# A nanobody interface on a DUF1330 domain-containing protein

Target, a DUF1330 domain-containing protein from Actinomycetota: MATLVVLSTPRVGEEEALQTYVQQVMPLLVGAGGTVVKRVGITDVVAGSPGPGFVFVMDFEKVTTIQDVFRSPAYAALIPVRDRGFERMEILITEDLPSTGG

Starting nanobody (VHH): EVQLAESGGGLVEPGGSLRLSCAASGRGIGLRTLGWGRQAPGKQRELVATITSLGVAQYVDSVKGRFTISRDNAKNTVYLQMNSLKPEDTAVYYCNAVKYSFFYPPEESWGQGTQVTVSS

Computed backbone of the complex, before any changes:
Amino acid sequence: MATLVVLSTPRVGEEEALQTYVQQVMPLLVGAGGTVVKRVGITDVVAGSPGPGFVFVMDFEKVTTIQDVFRSPAYAALIPVRDRGFERMEILITEDLPSTGG
Amino acid sequence: EVQLAESGGGLVEPGGSLRLSCAASGRGIGLRTLGWGRQAPGKQRELVATITSLGVAQYVDSVKGRFTISRDNAKNTVYLQMNSLKPEDTAVYYCNAVKYSFFYPPEESWGQGTQVTVSS
């Protein structure tokens, strides 16, 4: 199991670019078998400096599945609109830590 | 409100071809991801092809190389060209539209369906 975690800060005044990015990246992620787990806004920072923004979480079968989406030409074409729509974007590919059972 | 109207289904022999059309309308339809799903008897409905508003197409493995999705943004119409049809492609085919948004869950709409039957 693999999990995509995105921390983002929308850029003020660039709502059209933000919506364009979301409209185009979500079908790539869902089409690769991704399932949305959580979509939350940050209200308070207890420690650290993540900045204001949002956390988006999506589950996938494998780490390589997520890597392939973000390495694809279709995703590469979205990077300019991503960078226009978001002041900050941290895209994290993670895998489950070991557990005692399933 | 989104409205989706499919056409082009029918009976065809194995190895044959059909072209499905879906007329789409509604607020913001040109920005939505359009697609086709199908439901065979006794099976769950599955998406088989999608195409974004920028023209990026995706397919499930079982139809890659045989089906081609395309869209005409001026007419708000999505097409599914189905070649090399097999009996296992027999299903009701549904047009699909999805709006993805940053703050809200996706909004999904389906058409009423058009029957495709592949048999000799």

Residues are numbered sequentially along each chain, not by an antibody scheme. The site centers on a helical stretch of the target that presents polar Q23 and Q24 beside nonpolar M26 and P27. Next to it lies a hydrophobic patch formed by target P10, L18, V22, F54 and F86, with R39 on a nearby strand.

In the starting design, CDR2 meets target Q24, P27 and G31. From CDR3, Y100 lies against target Q23, M26 and P27, F102 occupies the hydrophobic patch, and F103 touches target F54. All structures and binding outcomes here are computed from models, not measured. Each candidate is made from, and compared with, the best design so far, called the template.

## CDR3 along the target helix

With the swap Y100->G, predicted affinity decreases sharply, and the template is unchanged. The tyrosine makes a backbone hydrogen bond to target Q23 and rests against Q23, M26 and P27, whereas the glycine candidate has no reliable bound pose. The loss of the ring's contact surface, perhaps with added loop flexibility, is a likely cause.

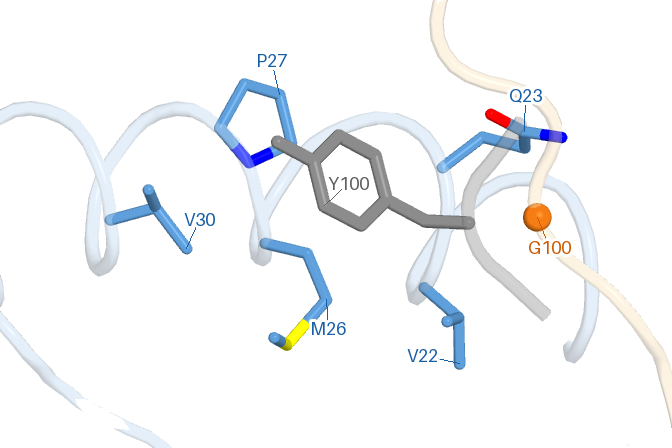
Y100->G is overlaid on the earlier pose near target V22, Q23, M26, P27 and V30, with the old side chain gray, the new one orange and target residues blue. The close-ups each come from a single predicted structure, whose polar contacts are dashed; the description keeps to bonds found in a majority of the models.

K99->L brings a predicted gain and enters the template. Lysine only grazes target Q23, while leucine packs against it. Glutamine has a polar tip but a hydrocarbon stem, which an uncharged side chain may cover at a lower desolvation cost.

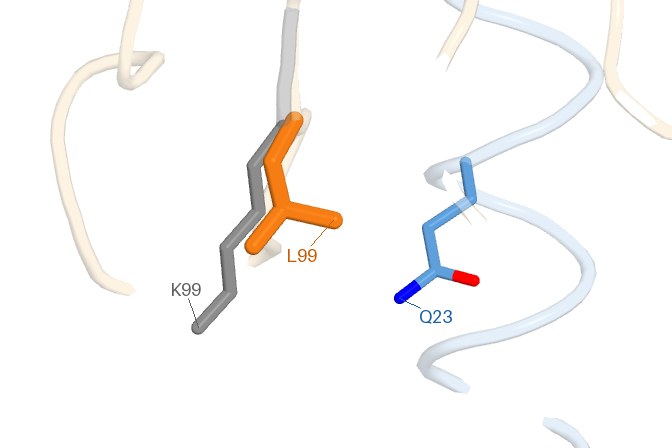
K99->L is shown beside target Q23.

The modelled interface deteriorates with S101->I, so serine stays. Both residues make only marginal contact with target Q19 and V22. The added hydrophobic bulk finds no new packing, and the contacts do not explain the loss.

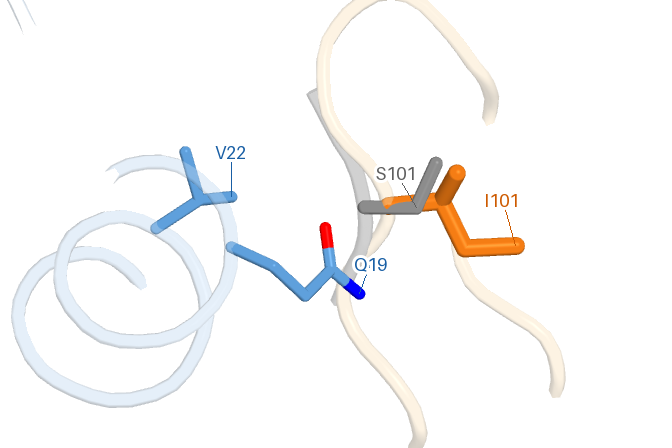
S101->I is shown with target Q19 and V22.

## CDR2 and the CDR3 residues near the strand

L54->Y leaves predicted affinity about the same and is not adopted. Leucine contacts target Q24, and the larger tyrosine also reaches T20 and L78. Elsewhere, binder Q58 and S101 gain hydrogen bonds and F102 picks up target Y21, but F102 loses P10 and L18, and binder T33 loses P27. These gains and losses may cancel.

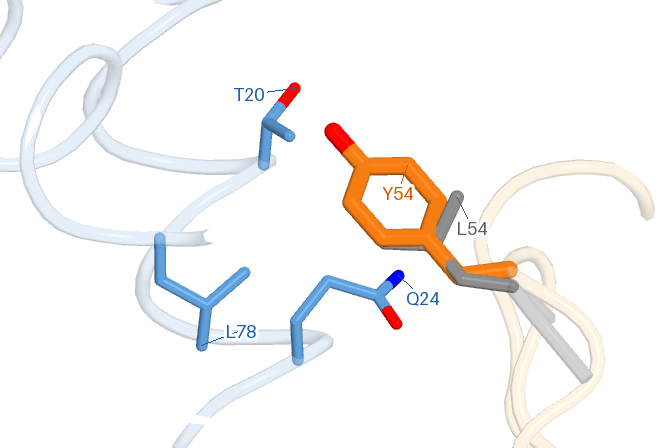
L54->Y is shown with target T20, Q24 and L78.

Together, V56->I and S101->N produce no appreciable predicted change, and the template stands. Valine packs against target A74, while isoleucine only brushes Q24, L28 and A74. Asparagine, like serine, stays at the margin of target Q19 and V22. Neither swap builds a firm new contact.

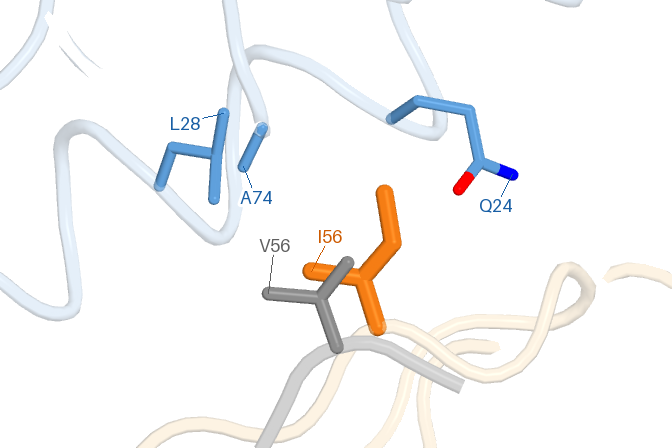
V56->I is shown with target Q24, L28 and A74.

A large predicted loss follows L54->I with P106->V, and both are discarded. Isoleucine keeps the contact with target Q24, and valine is as peripheral to R39 as proline is. The differences lie elsewhere: binder T33 loses target P27, and F102 loses target P10 and F54. The nanobody appears to sit less well, though neither swap can be singled out.

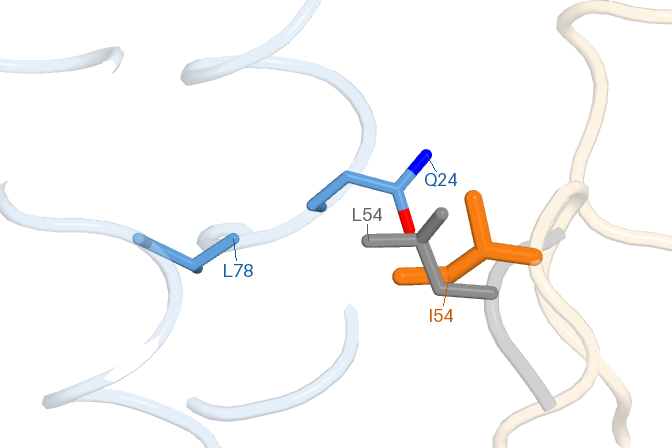
L54->I is shown with target Q24 and L78.

Combining P105->S and P106->R also lowers predicted affinity steeply, leaving the template as it is. Serine retains a faint contact with target R39, and arginine has no stable partner. Binder F103 gains a backbone hydrogen bond to R39 and Y104 reaches target V22 and M26, but F102 loses V22. Both candidates lacking P106 fare badly, which suggests that this proline shapes the loop, although each carries a second swap.

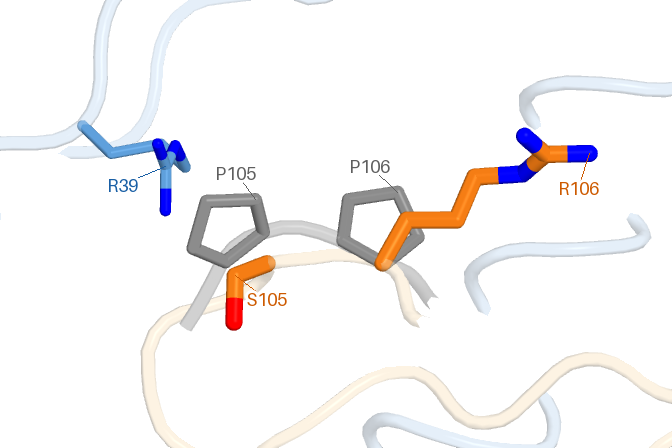
P105->S and P106->R are shown with target R39.

## Binder residues around target Q23 and P27

Y100->I causes a large predicted loss and is dropped. In the template, tyrosine lies against target M26 and P27; with isoleucine, no dependable pose emerges. Since glycine gives the same result, hydrophobicity alone seems insufficient, and the reach and flat face of the ring probably matter.

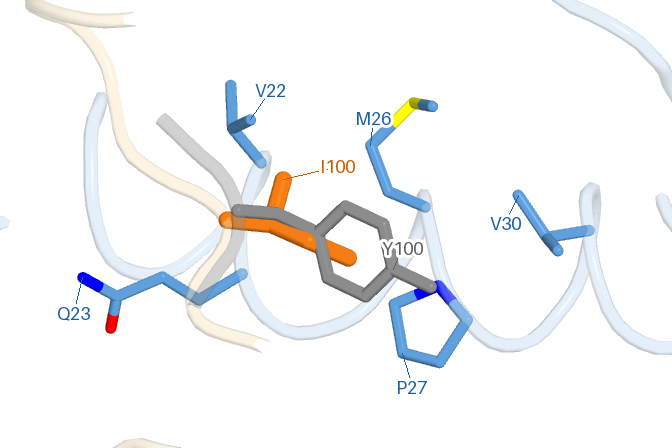
Y100->I is overlaid on the earlier pose near target V22, Q23, M26, P27 and V30.

The modelled interface improves with L31->I, which is carried forward. Leucine scarcely reaches target Q23, whereas the isoleucine candidate makes a backbone hydrogen bond to it, and binder V56 gains contact with target L28. Isoleucine's side chain cannot hydrogen-bond, so the benefit may come from a shift in how CDR1 sits.

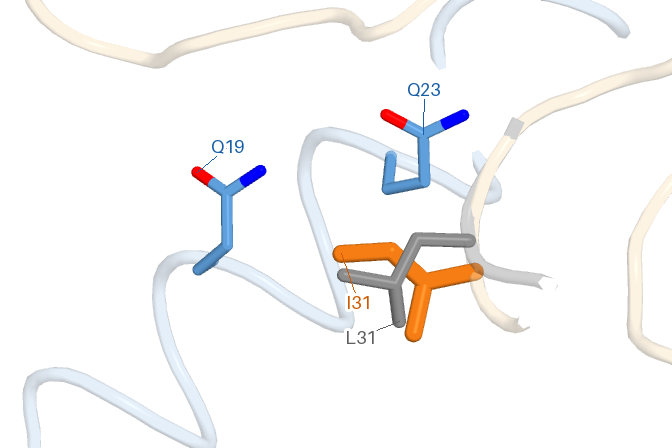
L31->I is shown with target Q19 and Q23.

Predicted affinity increases again with I31->N and L54->F, and the pair joins the template. Asparagine packs against target Q23 in place of the backbone hydrogen bond, while binder Y100 loses its bond and packing with Q23. Phenylalanine extends the contact at position 54 from target Q24 to T20 and L78. That broader coverage may help, but tyrosine reaches the same residues without a gain, and neither swap is tested alone.

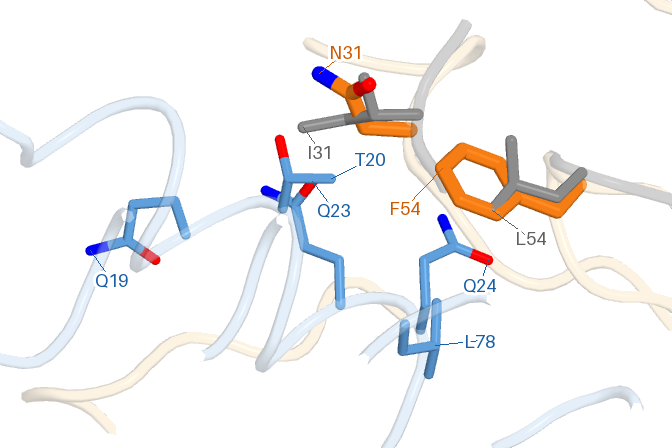
L54->F and I31->N are shown with target Q19, T20, Q23, Q24 and L78.

With T33->Y, the modelled interface deteriorates severely, so threonine is retained. Threonine fits against target P27, but the tyrosine candidate cannot be placed with confidence. There is probably too little room here for an aromatic ring.

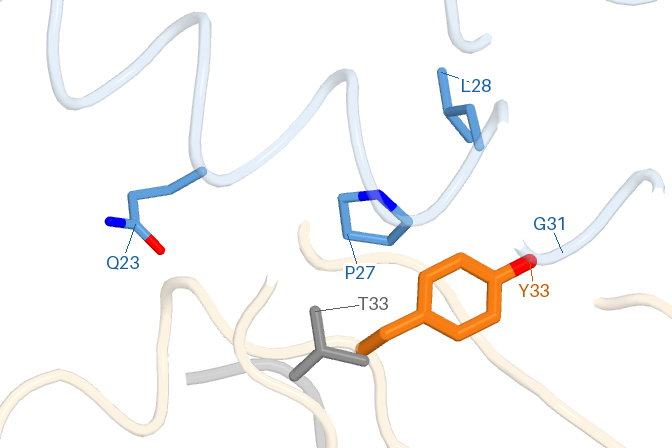
T33->Y is shown with target Q23, P27, L28 and G31.

## The hydrophobic patch and target R39

P105->E is essentially neutral in the predictions and is not kept. Proline has only glancing contact with target R39, and glutamate forms a salt bridge with it. An ion pair at the edge of an interface competes with water, which may explain why it adds so little.

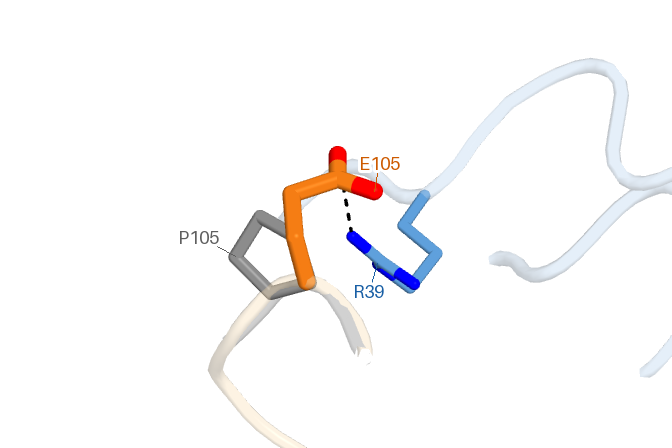
P105->E is shown with target R39.

The pair N31->Q and F102->N gives a predicted loss, and the template holds. Glutamine replaces packing on target Q23 with a backbone hydrogen bond, and binder T33, V98 and Y100 gain bonds to Q23 or Q19. Asparagine at 102 keeps target L18, V22 and F54, but loses P10, F86 and the backbone bond to R39. A small amide in a nonpolar patch is the likelier cause, though it is not isolated, and the extra hydrogen bonds do not rescue the candidate.

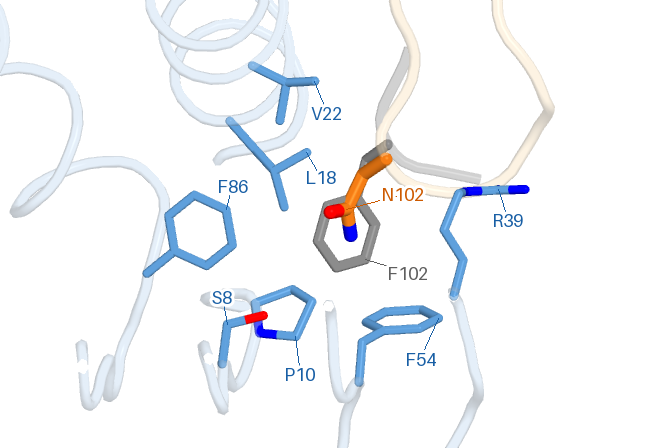
F102->N is shown with target S8, P10, L18, V22, R39, F54 and F86.

Predicted affinity holds steady with F103->Y, and phenylalanine remains. Either ring packs against target F54, and the tyrosine candidate adds a backbone hydrogen bond to R39. The hydroxyl appears to be tolerated without offering an advantage.

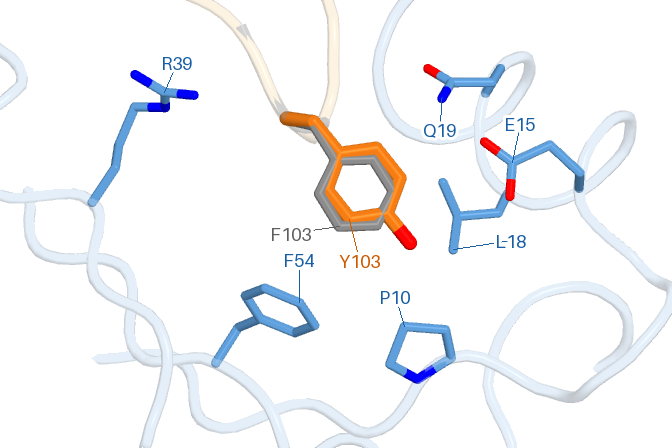
F103->Y is shown with target P10, E15, L18, Q19, R39 and F54.

## CDR2 around target P27 and L28

Q58->M makes little difference to the modelled interface and is left out. Glutamine skims target P27, L28, G31 and A32, whereas methionine packs against P27 and L28, and binder F54 gains a backbone hydrogen bond to target Q24. Methionine suits these nonpolar neighbors, but the closer contact yields no clear benefit.

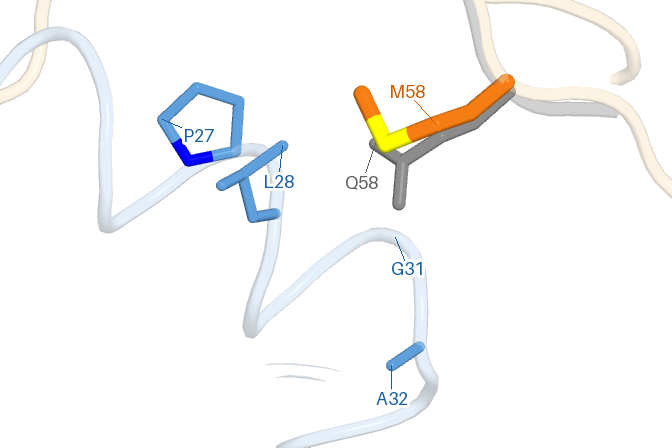
Q58->M is shown with target P27, L28, G31 and A32.

T52->L sharply decreases predicted affinity and is not taken up. Threonine hydrogen-bonds to target Q24 and packs against P27. Leucine touches Q24, P27 and L28 but cannot make that side-chain bond. It may leave the glutamine without a partner while crowding the helix.

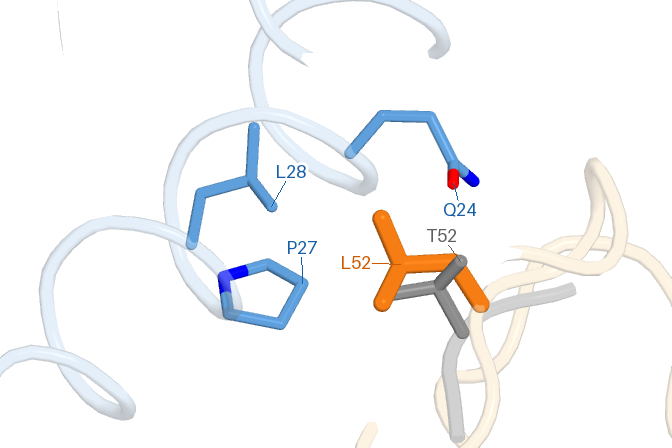
T52->L is shown with target Q24, P27 and L28.

## The resulting design and the target's preferences

The best design carries L31->N (by way of isoleucine), L54->F and K99->L. Its modelled interface is confidently placed and represents a large predicted gain over the start.

Final nanobody: EVQLAESGGGLVEPGGSLRLSCAASGRGIGNRTLGWGRQAPGKQRELVATITSFGVAQYVDSVKGRFTISRDNAKNTVYLQMNSLKPEDTAVYYCNAVLYSFFYPPEESWGQGTQVTVSS

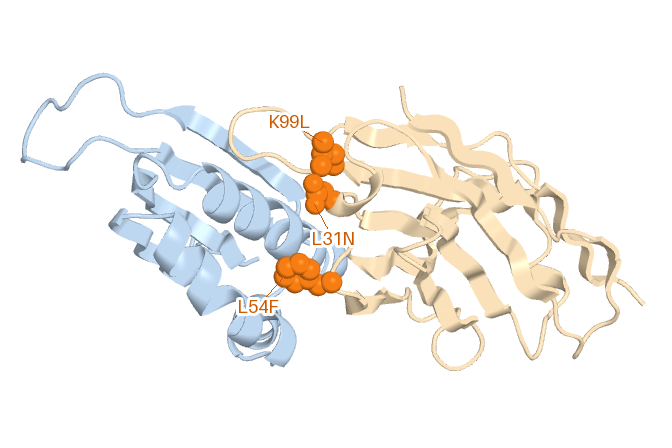
The final complex shows the target in pale blue and the binder in pale orange, with side chains that differ from the start as orange spheres.

The predictions favor aromatic anchors in CDR3: Y100 against target M26, P27 and V30, and F102 in the patch of target P10, L18, V22, F54 and F86. Either phenylalanine or tyrosine serves at binder 103. Against target P27 they favor compact threonines at binder 33 and 52, with T52 and S53 hydrogen-bonding to target Q24. Leucine at binder 99 is preferred to lysine beside target Q23, and N31 on Q23 is favored in combination with binder F54 across target T20, Q24 and L78.

The models argue against glycine or isoleucine at binder 100, bulky residues at 33 or 52, and isoleucine at 101. Less certainly, because the swaps come in pairs, they discourage a small polar residue at 102 and replacing P106. Extra contacts at binder 58, 103 and 105 bring no clear predicted gain, so preserving the aromatic anchors and the close fit to the helix takes priority.